# Nanobody mutations against a SiaC family regulatory phosphoprotein domain-containing protein

The target, from Bacteroidales: MDKLFWEGTETTPQVLLDPESQKYEIKGRSFPEDPVEFYQPIFEWIDNNLPEIDHKIIMDMYIEYFNSSSNRMILLIMKKLEEHLMHGKDIHIKWNYDDEEVLGDGQMYSSLIKIPFELNEVSV

The starting nanobody, numbered sequentially along its chain: QVQLQESGGGLVQPGGSLRLSCAASGSSVSDYVMGWYRQPPGKQREWVATINMNGRLFYADSVKGRFAISRDNAKNTVYLQMNDLKPEDTAVYYCNAASLDYSSWGQGTQVTVSS

The predicted pose of the binder on its target:
């Protein structure tokens, strides 16, 4: 099982997917110029690593701002996690928000997938 | 397009209860993420509760255990049952219907909690 990590930039979130520490985080701002290229390693990581994980996975997400193309990529990440949930993995999403728009996106995602959601208000 | 009309607001003493109604027309409430928001005097609007399209319920921490959102598809109406009301619950309460590309708001109903 591999660790995936890169630091956030002004336009891309920090990503930490680490089975050893049991931390699964995508946090920051998301409006990359090529969203498919940015998010593709996350899709590949999930498919290559989640089958070997036997502990509860809490995907901890805090995306302070994201554009519509990132919205689609985030939904695709959640749908890929849902495939693994349907095959018996224990997956939960923690959706952090600091305003109504981010809250609304999390509520909408929870309507489109079966993964258990927690909506968590973040103090600024 | 969906139109929303809130009702059920009023003056109530601390510890009291109210039930707000949000009647929808033009579309079914089950096609939207339905929510209640409130705007306290002199403050920004804040989220209260949500019922999503598949019936999941979400609440702001400040109202958990006291408020309950529900949906009646036959009446095309969403409710907010508010129990154990406190002065800080005083606000204009708004109903919201949202989808990926669309959002509609009601005109609001005043709730005043005062002794």

All structures here are computed rather than measured, so read every effect on binding as a prediction.

## Design 1: V33T, N52Y and R56Y

Would V33T, N52Y and R56Y together be a step backward for this binder?

Prediction: Yes, binding worsens. In the parent, the starting nanobody, V33 rests against target M108, N52 hydrogen-bonds to target S110, and R56 bonds to the backbone of target S110, K114 and I115. The mutant cannot be placed reliably, and no single mutation can be blamed.

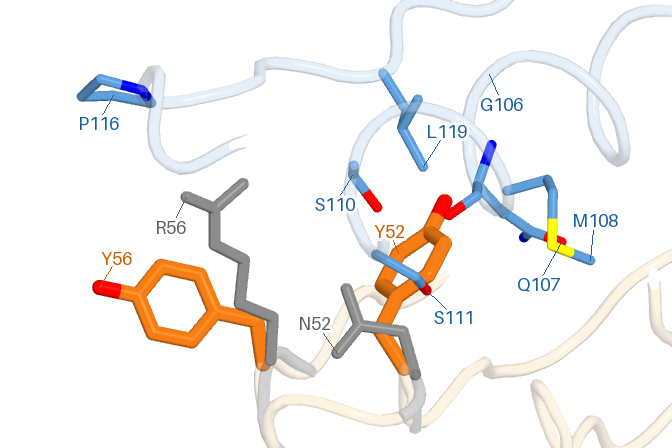
N52Y and R56Y overlaid on the parent's pose near target S110 and S111, with old side chains gray, new ones orange and target residues blue. Each close-up shows one of several predicted models, with close polar atoms joined by dashes; the text follows the consensus of the predictions, so the two can differ.

## Design 2: A98Y

Is A98Y likely to strengthen binding?

Prediction: No, it probably weakens it. Binder A98, in CDR3, only grazes target M108. Tyrosine offers more surface, but added alone to this parent it leaves the binding geometry uncertain. The contacts do not show why.

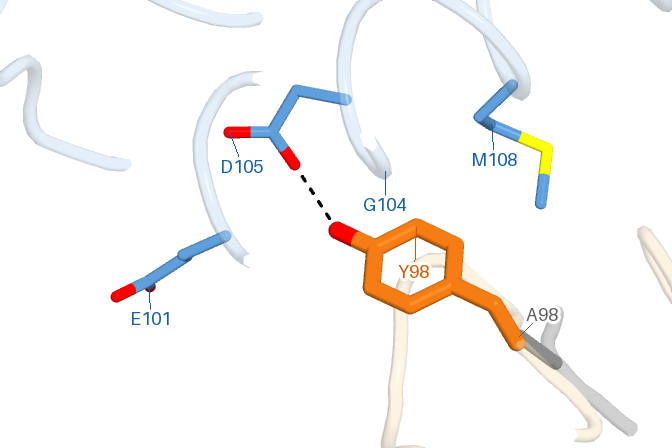
A98Y beside target G104, D105 and M108.

## Design 3: N52L, F58L and S99T

Is the effect of N52L, F58L and S99T on affinity positive, negative, or null?

Prediction: Negative. Leucine cannot make binder N52's side-chain hydrogen bond to target S110, and it lacks the ring that F58 lays against target S110, F117 and L119. S99T enlarges a residue that just brushes target M108. No dependable complex emerges, and the effects cannot be separated.

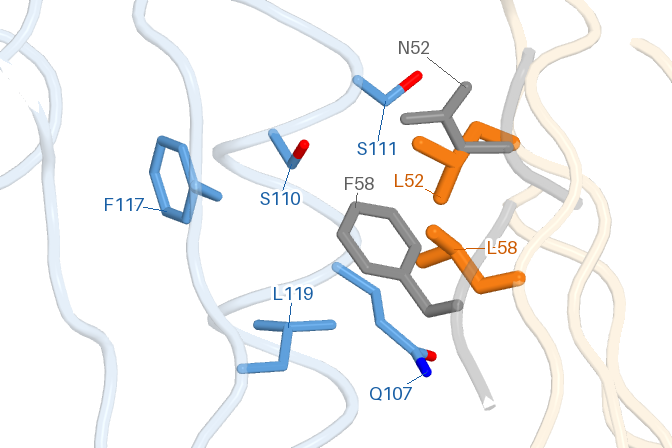
N52L and F58L near target S110, F117 and L119.

## Design 4: M53N

Is M53N likely to make the binder stickier toward the target?

Prediction: No, likely less sticky. Binder M53, in CDR2, lies against target M108 and S111, with a backbone hydrogen bond to S111. The mutant's placement is uncertain, perhaps because short, polar asparagine cannot replace methionine's hydrophobic reach.

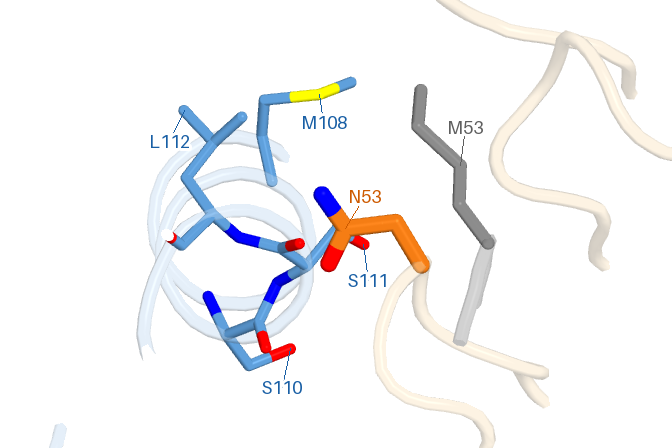
M53N overlaid on the parent's pose near target M108 and S111.

## Design 5: T50W, N52V and M53F

What are T50W, N52V and M53F likely to do to binding?

Prediction: Likely diminish it. These CDR2 mutations remove the polar groups that link T50 to target Q107 and N52 to target S110, and replace flexible M53 with a rigid ring. Any of them could explain why no convincing arrangement is found.

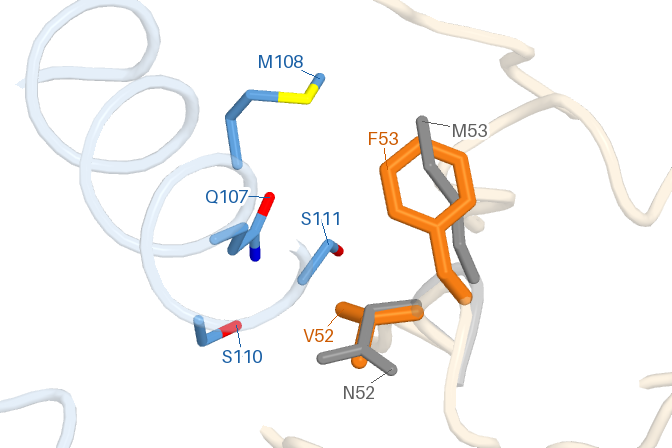
M53F and N52V overlaid on the parent's pose near target Q107, M108, S110 and S111.

## Design 6: V33S

Would V33S set this binder back?

Prediction: Yes, binding weakens. Binder V33, in CDR1, gives target M108 a compact hydrophobic neighbor. Serine is smaller and polar, so it plausibly loses that fit, and the complex becomes uncertain.

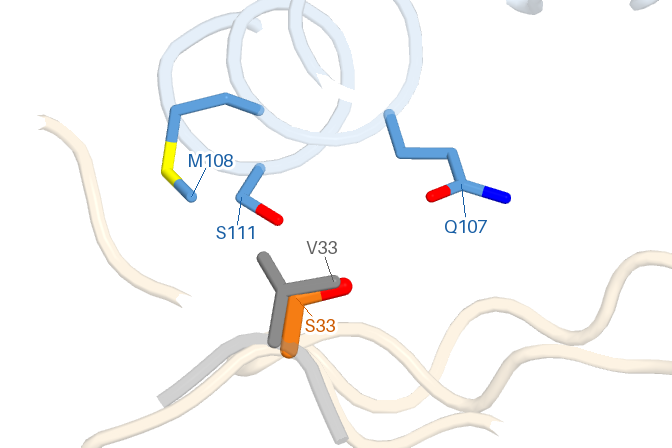
V33S beside target Q107, M108 and S111.

## Design 7: F58Y

Is F58Y likely to tighten binding?

Prediction: No, it probably loosens it. Tyrosine keeps the ring that binder F58 sets against target S110, F117 and L119, yet the mutant has no trustworthy placement. The added hydroxyl may lack room or a partner on this largely nonpolar patch.

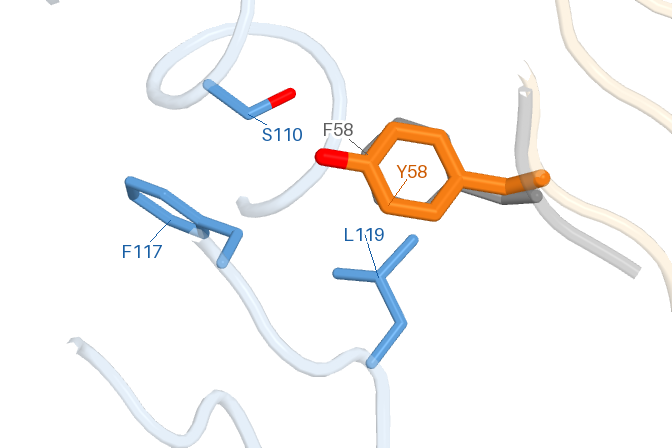
F58Y beside target S110, F117 and L119.

## Design 8: V33L

Does V33L have a positive, negative, or null effect on affinity?

Prediction: Negative. Leucine keeps the binder hydrophobic next to target M108, but no reliable complex results. Taken with V33S, this suggests that valine's size and branching matter as well as its greasiness.

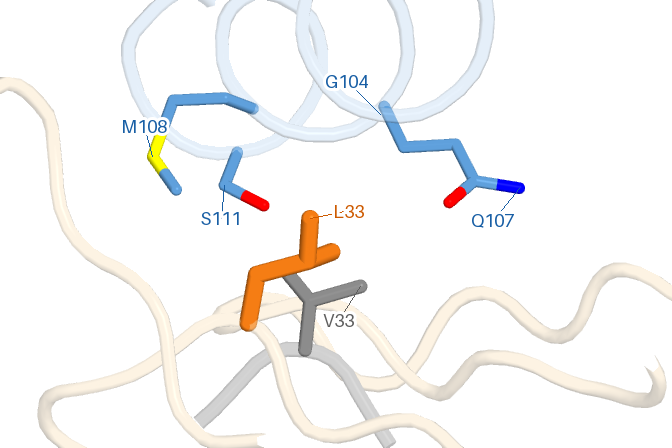
V33L among target G104, Q107, M108 and S111.

## Design 9: R56Q

Is R56Q likely to make the binder stickier?

Prediction: Yes, likely stickier. In CDR2, arginine's hydrogen bonds to the backbone of target S110, K114 and I115 give way to a glancing contact between glutamine and S110. Meanwhile, binder N52 gains a bond to the backbone of target S110, and binder N54 to that of target S111. The shorter, neutral side chain may let the loop settle better against the helix. This design becomes the parent.

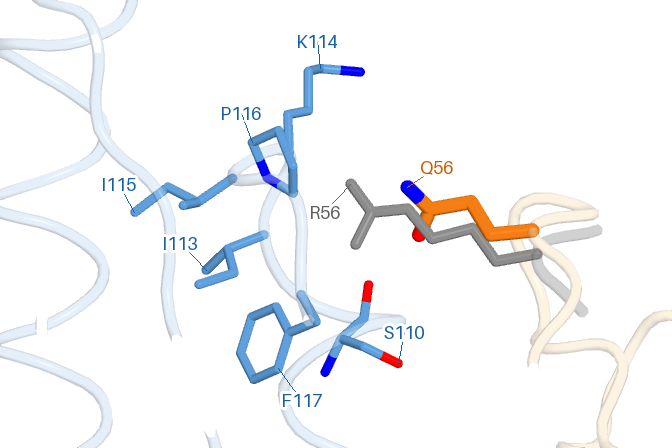
R56Q near target S110, K114 and I115.

## Design 10: N52Y

What's N52Y likely to do to binding?

Prediction: Likely diminish it sharply. Binder N52 now hydrogen-bonds to both the side chain and backbone of target S110 and sits against S111. With tyrosine, the placement becomes unreliable. A bulky ring probably cannot reproduce the close bonding of a small amide.

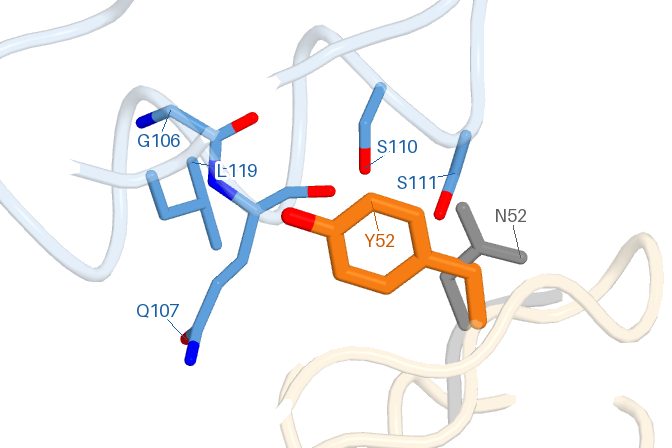
N52Y overlaid on the parent's pose near target Q107, S110 and S111.

## Design 11: V33T, N54P and A98M

Would V33T, N54P and A98M be a step backward?

Prediction: Yes, binding worsens greatly. Threonine adds polarity where V33 meets target Q107 and M108. Proline cannot donate N54's hydrogen bond to the backbone of target S111, and it constrains CDR2. Methionine adds bulk where A98 skims target M108. The complex is uncertain, and the cause cannot be narrowed to one mutation.

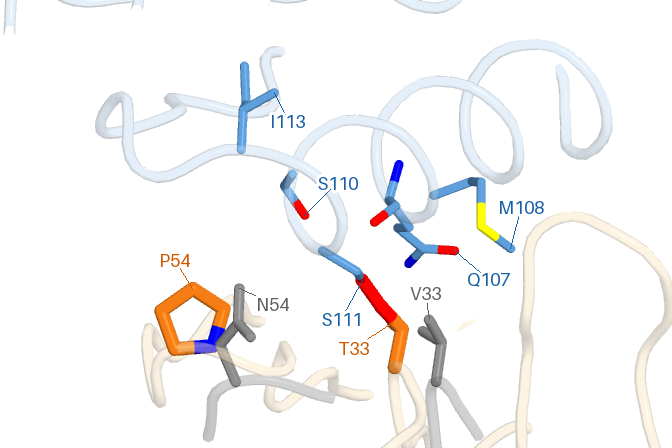
V33T and N54P near target Q107, M108 and S111.

## Design 12: M53V

Is M53V likely to strengthen binding?

Prediction: No, it probably weakens it. Binder V53 keeps the backbone hydrogen bond and the contact with target S111 but loses target M108. Valine, like asparagine, is shorter than methionine, so reaching M108 appears to matter.

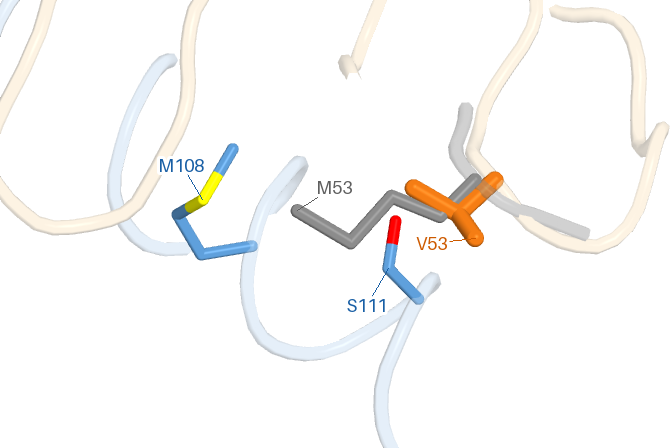
M53V beside target M108 and S111.

## Design 13: V33W, F58V and L100M

Is the combined effect of V33W, F58V and L100M on affinity positive, negative, or null?

Prediction: Strongly negative. Tryptophan may crowd target Q107 and M108, while valine removes the ring facing target F117 and L119. L100M alters a marginal contact with target M108. No credible placement remains, and each mutation's share is unknown.

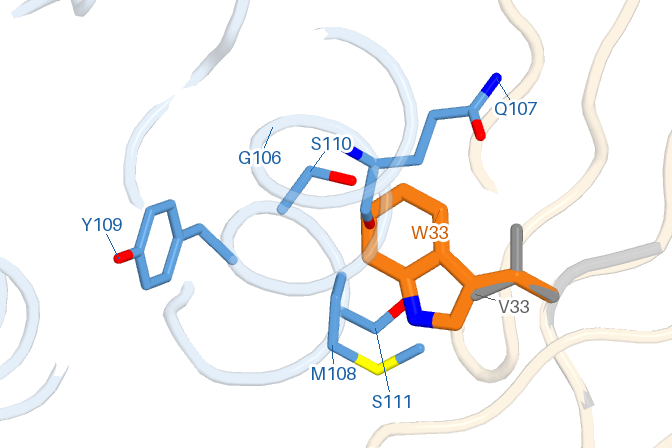
V33W overlaid on the parent's pose near target Q107, M108 and S111.

## Design 14: F58T

Is F58T likely to make the binder cling more tightly?

Prediction: No, likely far less tightly. Small, polar threonine probably cannot cover target S110, F117 and L119 as phenylalanine does, and the binding geometry becomes doubtful. Together with F58Y, this points to a preference for a wholly nonpolar ring.

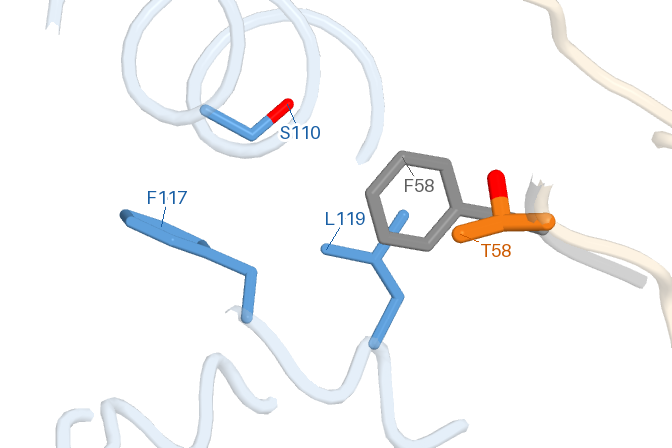
F58T beside target S110, F117 and L119.

## Design 15: A98Y, S99T and L100W

What are A98Y, S99T and L100W likely to do to binding?

Prediction: Likely enhance it greatly. In the parent, these CDR3 residues only skim target M108. Now Y98 lies against target G104 and M108 and hydrogen-bonds to target D105, while W100 spreads over target N71, D105, M108 and Y109. T99 remains a light contact, and binder W105 newly meets target E100.

The large rings plausibly cover helical surface that was left bare. However, A98Y alone lowered predicted binding in the starting nanobody, so its value seems to depend on context, and no one mutation earns the credit. All three carry forward in the new parent.

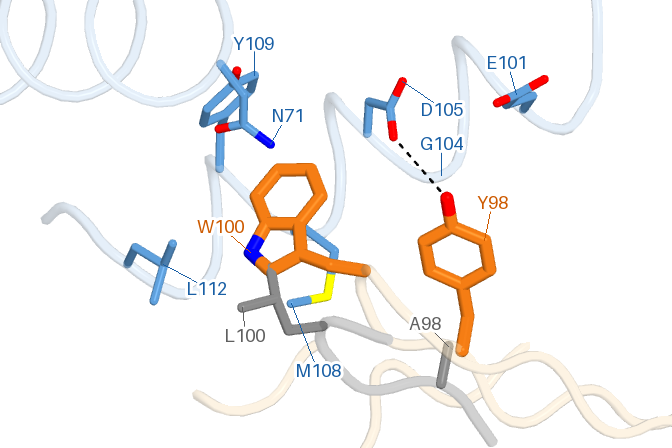
L100W and A98Y near target N71, G104, D105, M108 and Y109.

## Design 16: Y98H

Would Y98H be a step backward for this binder?

Prediction: No, a step forward. Histidine keeps the contacts with target G104 and M108 and gives up tyrosine's bond to target D105. It instead hydrogen-bonds to the backbone of G104 and to target Q107, which it also rests against. The smaller ring, with nitrogens able to donate and accept bonds, seems to fit this part of the helix better. Although binder W105 loses its contact with target E100, this design becomes the parent.

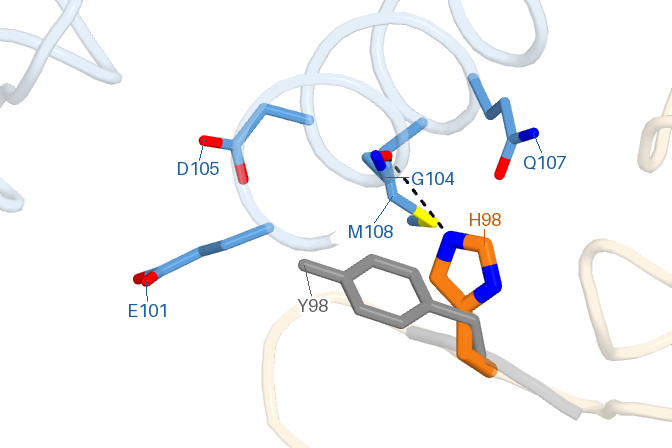
Y98H among target G104, D105, Q107 and M108.

## Design 17: T50L

Is T50L likely to strengthen binding?

Prediction: No, it probably weakens it greatly. Leucine still touches target Q107 but cannot make threonine's hydrogen bond to it. Binder H98 also loses its close fit against Q107 and its bond to the backbone of target G104, and binder F58 leaves target S110. New bonds from binder W47 to target Y97 and from binder N54 to the backbone of target S110 do not compensate. The larger, nonpolar side chain may unsettle the fit around Q107.

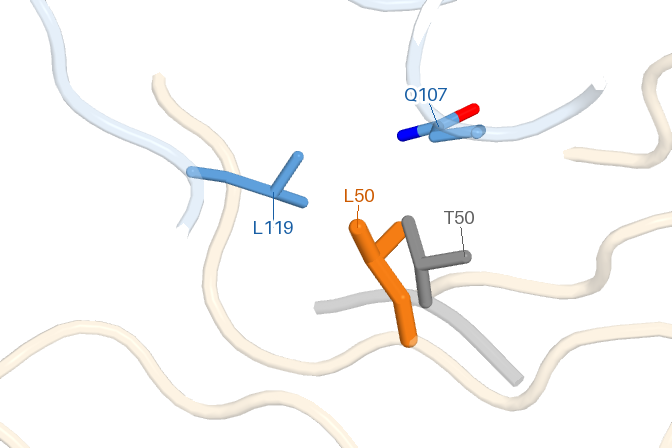
T50L near target Q107 and L119.

## What this target wants from a binder

The best design overall is design 16, which carries R56Q, A98H, S99T and L100W. Its modeled interface is confident, and its predicted binding is far better than the starting nanobody's.

Its sequence: QVQLQESGGGLVQPGGSLRLSCAASGSSVSDYVMGWYRQPPGKQREWVATINMNGQLFYADSVKGRFAISRDNAKNTVYLQMNDLKPEDTAVYYCNAHTWDYSSWGQGTQVTVSS

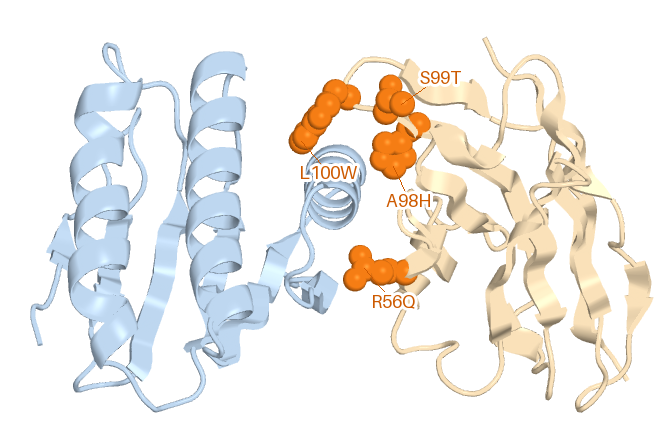
The whole final complex, with the target pale blue, the binder pale orange and side chains that differ from the start as orange spheres.

The predictions favor hydrophobic cover around target M108, supplied by compact V33, long M53, T99 and broad W100 on the binder. W100 also reaches target N71, D105, Y109 and L112, though it and T99 were only tested alongside other mutations. Binder F58 suits target F117 and L119 with a plain aromatic ring.

On the polar parts of the helix, the predictions favor modest side chains that hydrogen-bond: binder T50 and H98 at target Q107, N52 at target S110, and N54 at the backbone of target S111. Glutamine is preferred to arginine at binder position 56, even though it makes less direct contact.

The framework also contributes, although it was never varied. Binder R45 forms a salt bridge with target E100, binder Y37 rests against that same residue, and binder W47 covers target L103 and L119.

In the binder, the predictions argue against resizing V33, shortening M53, putting leucine at position 50 or tyrosine at 52, and removing or hydroxylating the ring of F58.